# Reading a minibinder interface on a Tol-Pal thioesterase

The target is the Tol-Pal system-associated acyl-CoA thioesterase from Pseudomonadota: MRVYYEDTDAGGVAYHTSYLRWFERGRTEWLRALGFGQAELTERTGRLFVVRSLSVDYLAPARLDDRLQVLTRAARRGRARLCFHQETHALAPAEATLCRGRVEVVCMDTTGRPRPLPPEICTRLDDVG

The starting design is a 63-residue minibinder: MIHEIPVFDEKGNLIDVFEIESDEEDFKAVREVNGKKYEFSGYNYYYYNEDGELVVVLQEIER

Predicted complex (target, then binder):
């Protein structure tokens, strides 16, 4: 994906919050790769994921017109949490790791109470081949 | 139309460019590079790493 004007300050360098938005999209696609849409999952199970904590190392600046990718992987943490490990890589014009993050999300019901991860997600994580 | 989809290793090195002919942006495909399977949803793809973890690569935002 490309870094656009809206992602950058006046100097053409990405806002630190732009990386967080890119990470969020990466987590959304991680769920979709397992076969789950967030809206569909919430409608069917009453469960949603809320970010509880986020730790980010900003290693190098993303610049206007850079081409990026976001890598996302995750592991289960107890009954109600997923710990995501995410990186942003520049692909062009120069290859570099720009940002590395760890994101803890908590499975909650629609009333804001923590709940166990849906069993079908646990099964898919335990069957990772 | 012909889509050219770059695939990178975990270090960010280009390992292949796949050509997929489709008039739709939401095309799906499966390809194999060096014995490893890559599954595509548009320009985004996923694979399992050496530790068996699902790695999802977002390189173009769907819609």
């Amino acid at each position: 994906m490309r870094v656009y004007y809206e992602d950058t300050d006046a100097g053409g360098v990405a806002y630190h919050t732009s990386y967080l938005r890119w990470f969020e999209r990466g987590r959304t696609e991680w769920l979709r790769a397992l076969g789950f849409g967030q809206a569909e999952l919430t409608e069917r199970t009453g469960r949603l994921f809320v970010v509880r904590s986020l730790s980010v190392d900003y290693l190098a600046p993303a610049r206007l017109d850079d081409r990026l990718q976001v890598l996302t992987r995750a592991a289960r943490r107890g009954r109600a949490r997923l710990c995501f490990h995410q990186e942003t890589h520049a692909l062009a014009p120069a290859e570099a790791t720009l940002c590395r993050g760890r994101v803890e999300v908590v499975c909650m019901d629609t009333t804001g109470r923590p709940r166990p991860l849906p069993p079908e997600i646990c099964t898919r994580l335990d069957d990772v081949g | 139309m012909i889509h050219e989809i770059p695939v990178f290793d975990e270090k960010g090195n280009l390992i292949d460019v796949f050509e997929i002919e489709s008039d739709e942006e939401d095309f799906k495909a499966v390809r194999e590079v060096n014995g490893k399977k890559y599954e595509f949803s548009g320009y985004n793809y996923y694979y399992y790493n050496e530790d068996g973890e699902l790695v999802v690569v977002l390189q173009e935002i769907e819609r």

The site on the target has a helical side, including R25, E29, W30, A33 and L34, and a strand side, including M1, L68 to A75, H89 and L91. Loop residues E95 and V128 lie nearby. All structures and binding effects here are predicted by computation, not measured.

Each trial mutates the binder and is compared with the baseline, the best design up to that point.

## Trial 1

Problem: What does Q59F do in the loop after the binder's sixth strand?

Solution: Computed binding goes down. Q59 makes a backbone hydrogen bond with target M1, whereas F59 rests against target L91 without that bond. Binder F8 and V55 gain contacts with target Q69 and R73, but the added packing apparently does not repay the loss. The baseline stands.

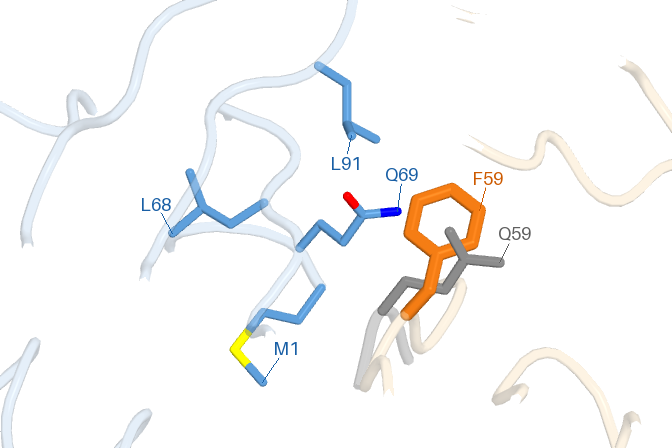
Q59F near target M1, Q69 and L91, with the old side chain gray, the new one orange and target residues blue. Throughout, dashed lines are the polar contacts of just the one model drawn; a bond that most other predictions lack is treated as absent in the text.

## Trial 2

Problem: How does G52F+V56I, which enlarges two residues of the sixth strand, fare?

Solution: It comes out far behind in the prediction, with no reliable docked structure. G52 only grazes target V128, while V56 lies against target E29 and W30 and hydrogen-bonds to the T72 backbone. Either larger side chain could crowd the fit, so the cause is unresolved.

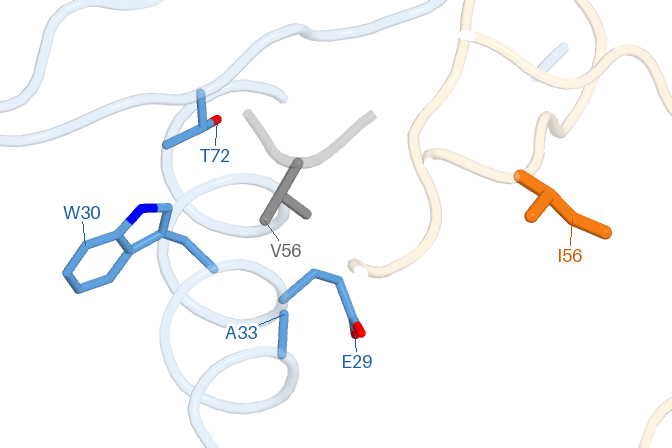
V56I overlaid on the baseline pose, near target E29, W30 and T72.

## Trial 3

Problem: What follows from L54M+I61E, which introduces a flexible side chain and an acid?

Solution: The pair is predicted to be harmless, scoring about level, and is not adopted. M54 keeps the leucine's contacts with target W30 and L34 and adds A33. E61, like the isoleucine, lies against target M1 and R25, and it also forms a salt bridge with R25. Binder V55 picks up target R73. Extra contacts need not bring a net gain.

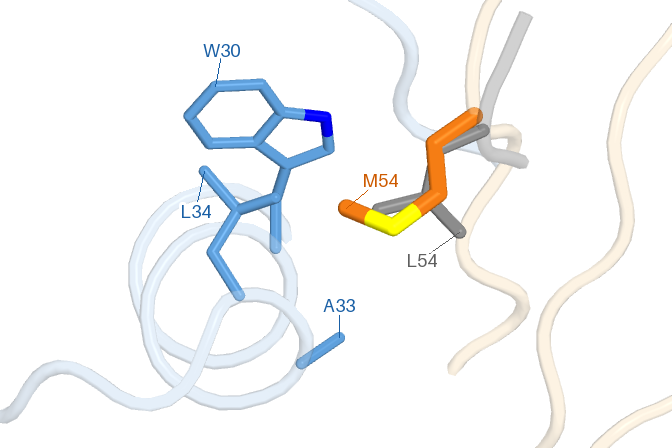
L54M beside target W30, A33 and L34.

## Trial 4

Problem: What happens with Y48I+V56D, in the fifth and sixth strands?

Solution: Computed binding goes down sharply, and the binder cannot be placed with confidence. The mutations remove the ring that meets target V128 and put an acid where valine meets target E29 and W30. Charge repulsion from E29 is plausible, although neither mutation is tested alone.

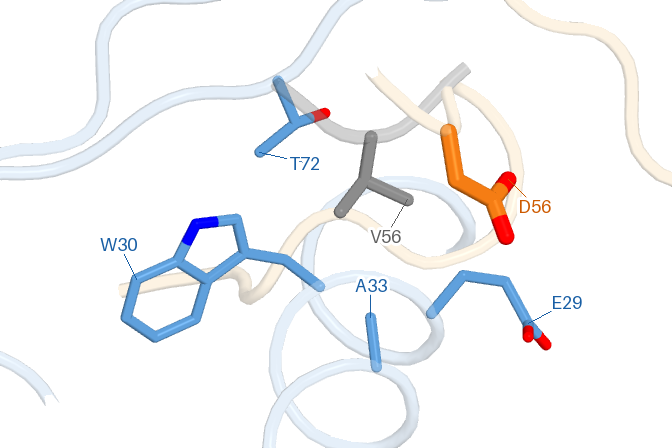
V56D overlaid on the baseline pose, near target E29, W30 and A33.

## Trial 5

Problem: How does the sixth strand respond to V55Y?

Solution: The mutation is predicted to be very harmful, leaving the docking uncertain. V55 has only a glancing contact with target T72, but it sits amid the strand that pairs with the target. Valine favors strand geometry, and the much larger tyrosine may not fit here.

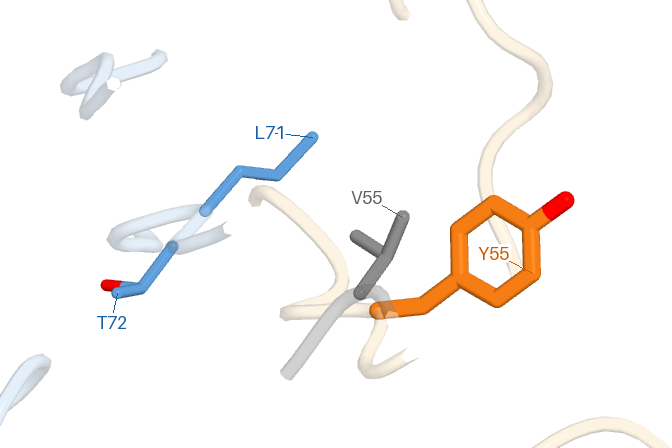
V55Y overlaid on the baseline pose, beside target L71 and T72.

## Trial 6

Problem: What is the effect of N13F, a polar-to-aromatic swap in a binder loop?

Solution: It is predicted to diminish binding greatly. Asparagine and phenylalanine both just brush target E95, so the ring finds no new partner. The contacts do not explain so large a drop.

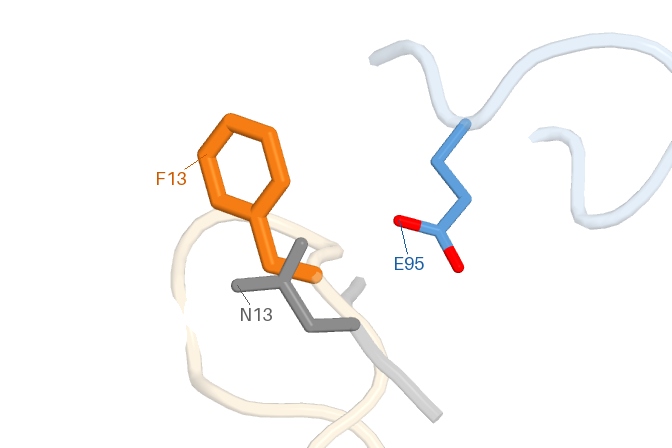
N13F beside target E95.

## Trial 7

Problem: What does E60L do near the binder's C-terminus?

Solution: Computed binding goes down steeply, and no dependable pose emerges. The leucine replaces an acid that hardly reaches target M1. That faint contact cannot account for the result.

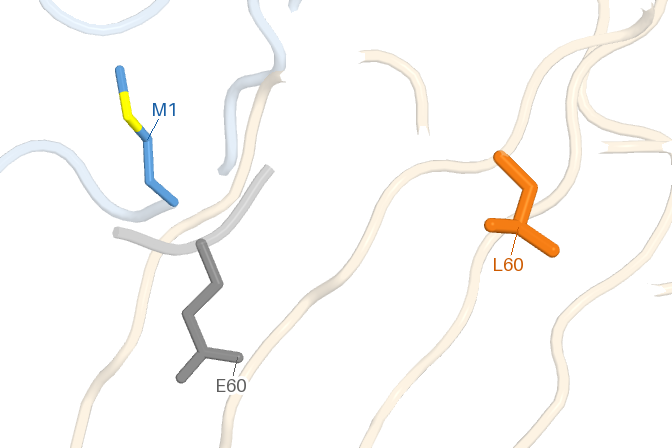
E60L overlaid on the baseline pose, near target M1.

## Trial 8

Problem: How does L58Y+E60A, one larger side chain and one smaller, compare?

Solution: It comes out well behind in the prediction, without a trustworthy placement. L58 leans on target R25 and hydrogen-bonds to the V70 backbone, and a rigid ring may crowd that spot. E60A could also be responsible, since replacing E60 alone is costly in trial 7.

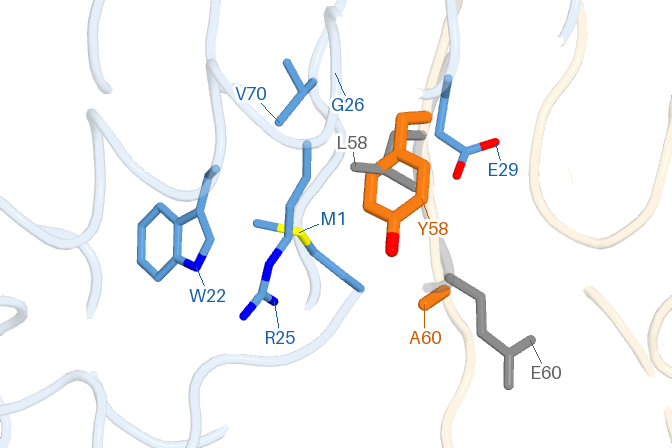
L58Y+E60A near target M1, R25, E29 and V70.

## Trial 9

Problem: What comes of shrinking two strand residues with Y46H+V56A?

Solution: The pair is predicted to be strongly harmful, and the binding mode becomes unclear. Y46 covers target A33, and V56 fills the space by target E29 and W30. Smaller side chains may leave this helix poorly covered, though their effects cannot be separated.

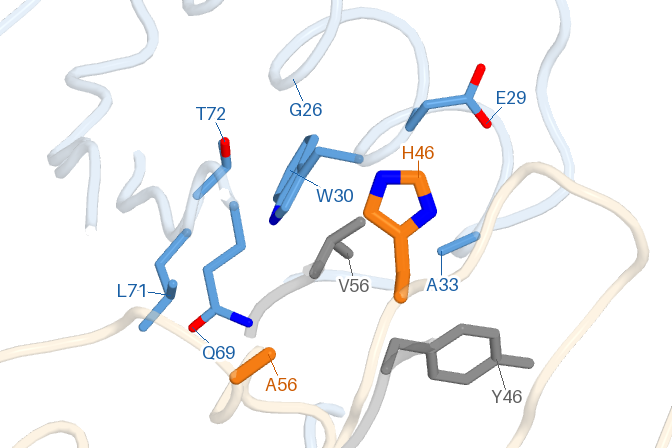
Y46H+V56A overlaid on the baseline pose, near target E29, W30 and A33.

## Trial 10

Problem: What about E53D+I61L, which preserves each residue's chemical class?

Solution: Computed binding goes down a long way, with no convincing complex. E53 forms a salt bridge with target R73, which the shorter aspartate may fail to reach. Leucine also changes the branching of the side chain that meets target M1 and R25. Either could matter.

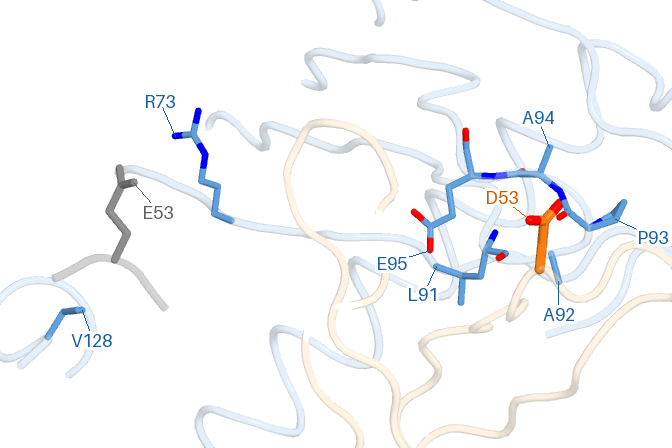
E53D overlaid on the baseline pose, with target R73, E95 and V128.

## Trial 11

Problem: How does Y48F+L58K, which removes a hydroxyl and adds a charge, perform?

Solution: It is predicted to diminish binding severely, and the binder finds no clear position. Lysine would bring a positive charge to where L58 meets target R25, which suggests repulsion. The altered ring next to target V128 may contribute too.

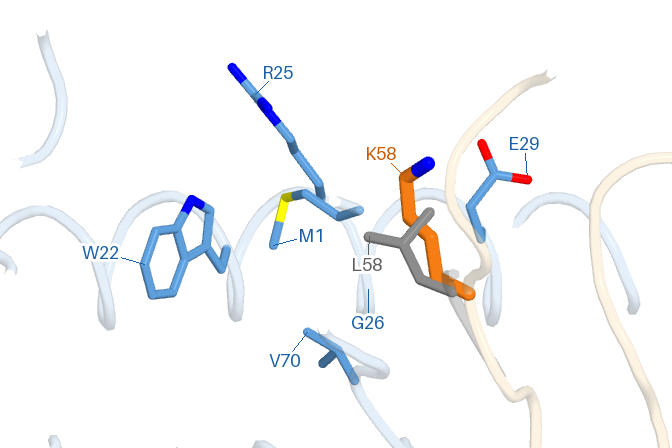
L58K near target R25, E29 and V70.

## Trial 12

Problem: What does V56F+L58R do to the sixth strand?

Solution: The design comes out far behind in the prediction. The binder shifts, and the backbone hydrogen bonds to target T72 and V70 disappear. F56 only skims target W30, L71 and T72, as R58 does Q69 and V70. Binder V57 loses target L71, and I61 loses target R25. Together, the bulkier residues seem to pry the paired strands apart.

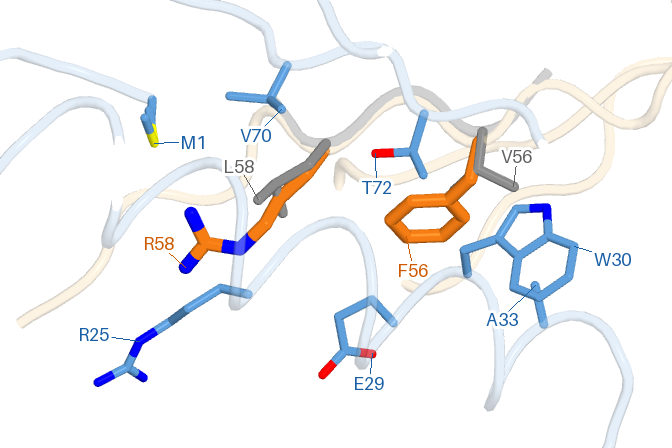
V56F+L58R with target R25, E29, W30, V70 and T72.

## Trial 13

Problem: What is the result of the charge reversal E53K?

Solution: It is predicted to be very harmful, with no credible docking. Lysine cannot replace the glutamate's salt bridge with target R73 and would repel that arginine. Because this mutation stands alone, it implicates position 53 directly. With trial 10, it suggests that both charge and reach may count.

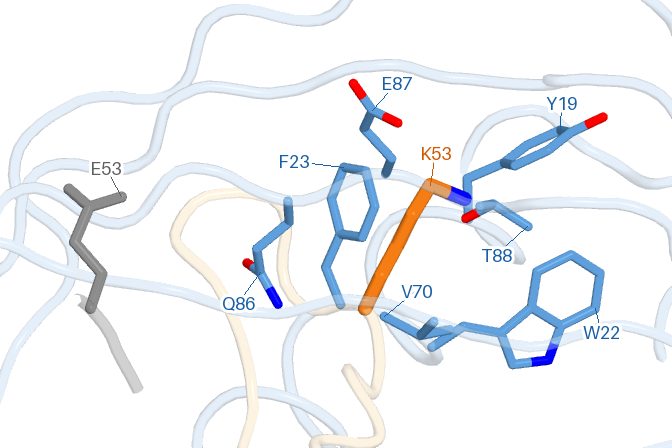
E53K overlaid on the baseline pose, with target W22, V70 and E87 among the residues drawn.

## Trial 14

Problem: How does E10R+E53R, two acids turned to arginines, fare?

Solution: Computed binding goes down heavily, and the pose is again unresolved. Loop residue E10 only grazes target H89, while E53 gives up its pairing with target R73. That loss could suffice, as in trial 13, so E10R cannot be judged separately.

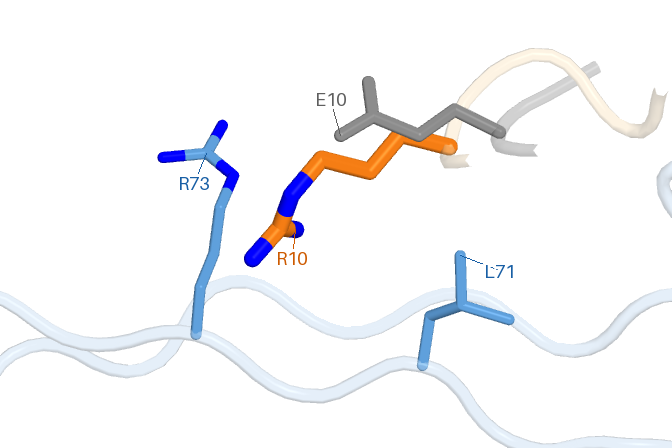
E10R overlaid on the baseline pose, near target L71 and R73.

## Trial 15

Problem: What follows from N13M+V56I, in a loop and a strand?

Solution: The pair is predicted to diminish binding markedly, and its placement is unreliable. N13 scarcely meets target E95, while V56 sits against target E29 and W30. Every replacement of V56 so far accompanies a large drop, suggesting a close fit, but each comes with a second mutation.

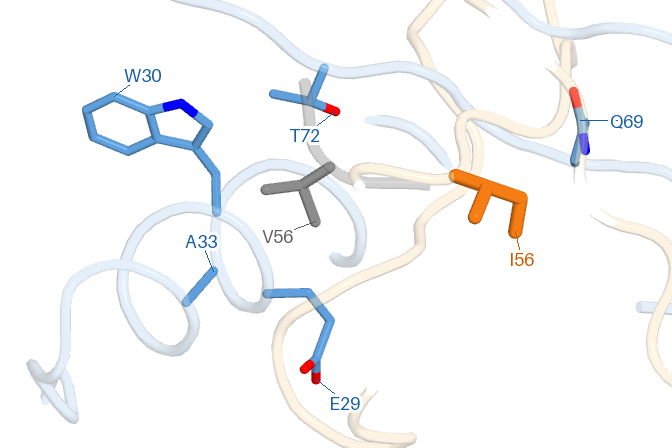
V56I overlaid on the baseline pose, near target E29, W30, Q69 and T72.

## Trial 16

Problem: What does G12F+Y47F do, with phenylalanines in a loop and the fifth strand?

Solution: Computed binding goes up, and this becomes the baseline. G12 only brushes target H89 and E95, but F12 spreads across Q69, H89, L91, E95 and A96. Y47 lightly touches target L71, and F47 has no lasting contact. Elsewhere, binder F8 reaches target E95, E10 forms a salt bridge with target R73, and L54 meets target A33. The F12 ring covering a previously open surface is the likeliest explanation, though it is not tested alone.

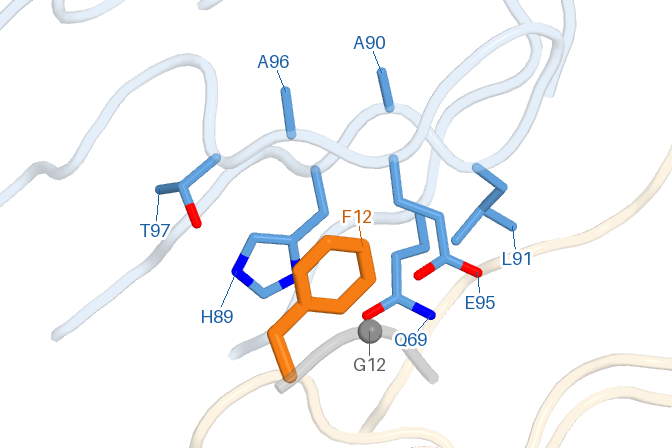
G12F among target Q69, H89, L91, E95 and A96.

## Trial 17

Problem: How does D9W+Y48S, which adds one ring and removes another, compare?

Solution: It comes out far behind in the prediction, lacking a well-defined pose. Loop residue D9 hardly touches target L71, and in this baseline Y48 rests on target G129. Serine cannot cover the same surface, and tryptophan might distort the loop that carries F12. The baseline stands.

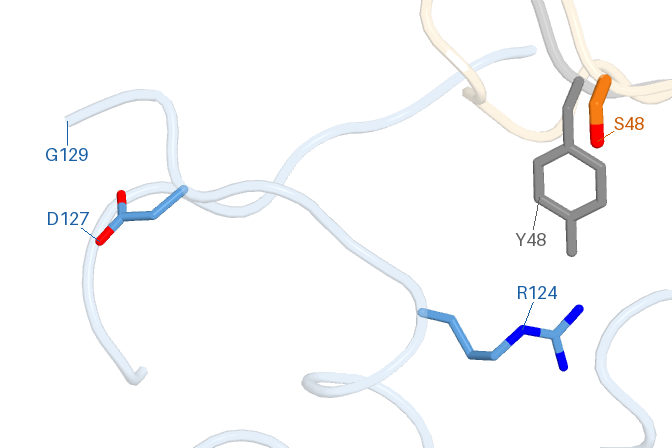
Y48S near target R124, D127 and G129.

## Trial 18

Problem: What happens with K37Q+L58M, in the fourth and sixth strands?

Solution: The pair is predicted to be helpful and is carried forward. Neither K37 nor Q37 has a persistent target contact. L58 lies against target R25 and E29, and M58 extends this to M1, G26 and V70 while keeping the backbone hydrogen bond to V70. A flexible, uncharged chain may suit this space better than the ring or positive charges tried earlier, although K37Q could contribute.

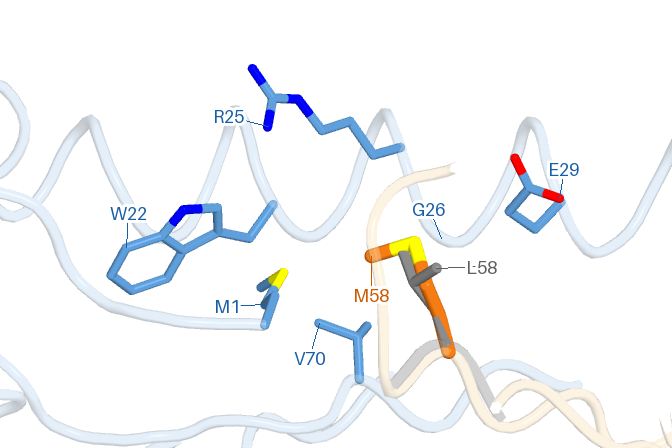
L58M among target M1, R25, G26, E29 and V70.

## Trial 19

Problem: What does the charge reversal E62K do in the binder's tail?

Solution: It is predicted to boost binding and is kept. E62 has no consistent target contact, whereas K62 just reaches target E29. Binder L54 loses its contact with target A33. A better charge match with E29 is a reasonable inference, although no salt bridge appears.

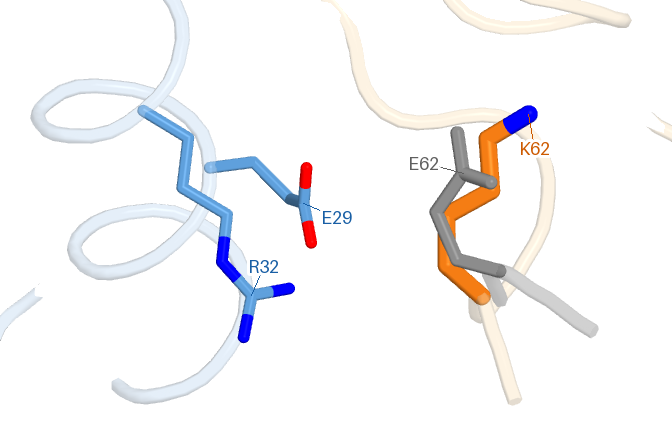
E62K near target E29 and R32.

## The resulting design

The best design carries G12F+K37Q+Y47F+L58M+E62K: MIHEIPVFDEKFNLIDVFEIESDEEDFKAVREVNGKQYEFSGYNYYFYNEDGELVVVMQEIKR

It comes out far ahead of the starting design in the prediction, and its interface is modelled with confidence.

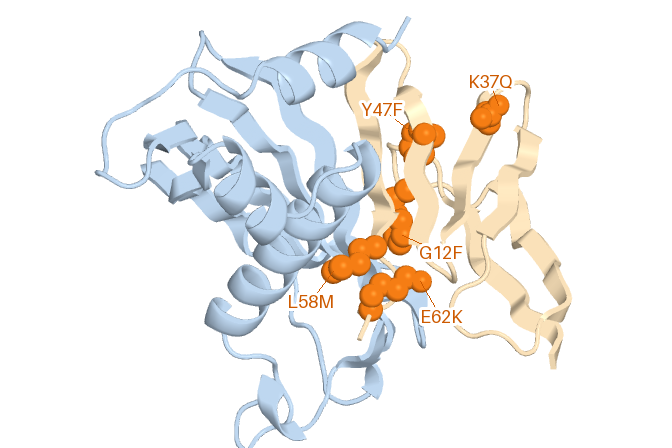
The whole final complex, with the target pale blue, the binder pale orange and the mutated side chains as orange spheres.

## What this target wants

The predictions favor a binder strand paired with the target's own, with backbone hydrogen bonds from binder positions 56, 58 and 59 to target T72, V70 and M1. Along it, they favor compact valines at 55 to 57, leucine or methionine at 54 against target W30 and L34, methionine at 58 and glutamine at 59.

Around that strand, the favored design places binder F8 and F12 on the patch around target L91, Y46 on target A33, Y48 by target V128 and I61 against target M1 and R25. Glutamates at binder positions 53 and 10 pair with target R73, and lysine at 62 lies near target E29.

The predictions most directly disfavor lysine at binder position 53, aromatic rings at 13, 55 or 59, and leucine at 60. Paired mutations also caution against replacing V56 or Y48 and against a ring or positive charge at 58. Added bulk appears to pay where it covers open target surface and leaves the strand pairing intact.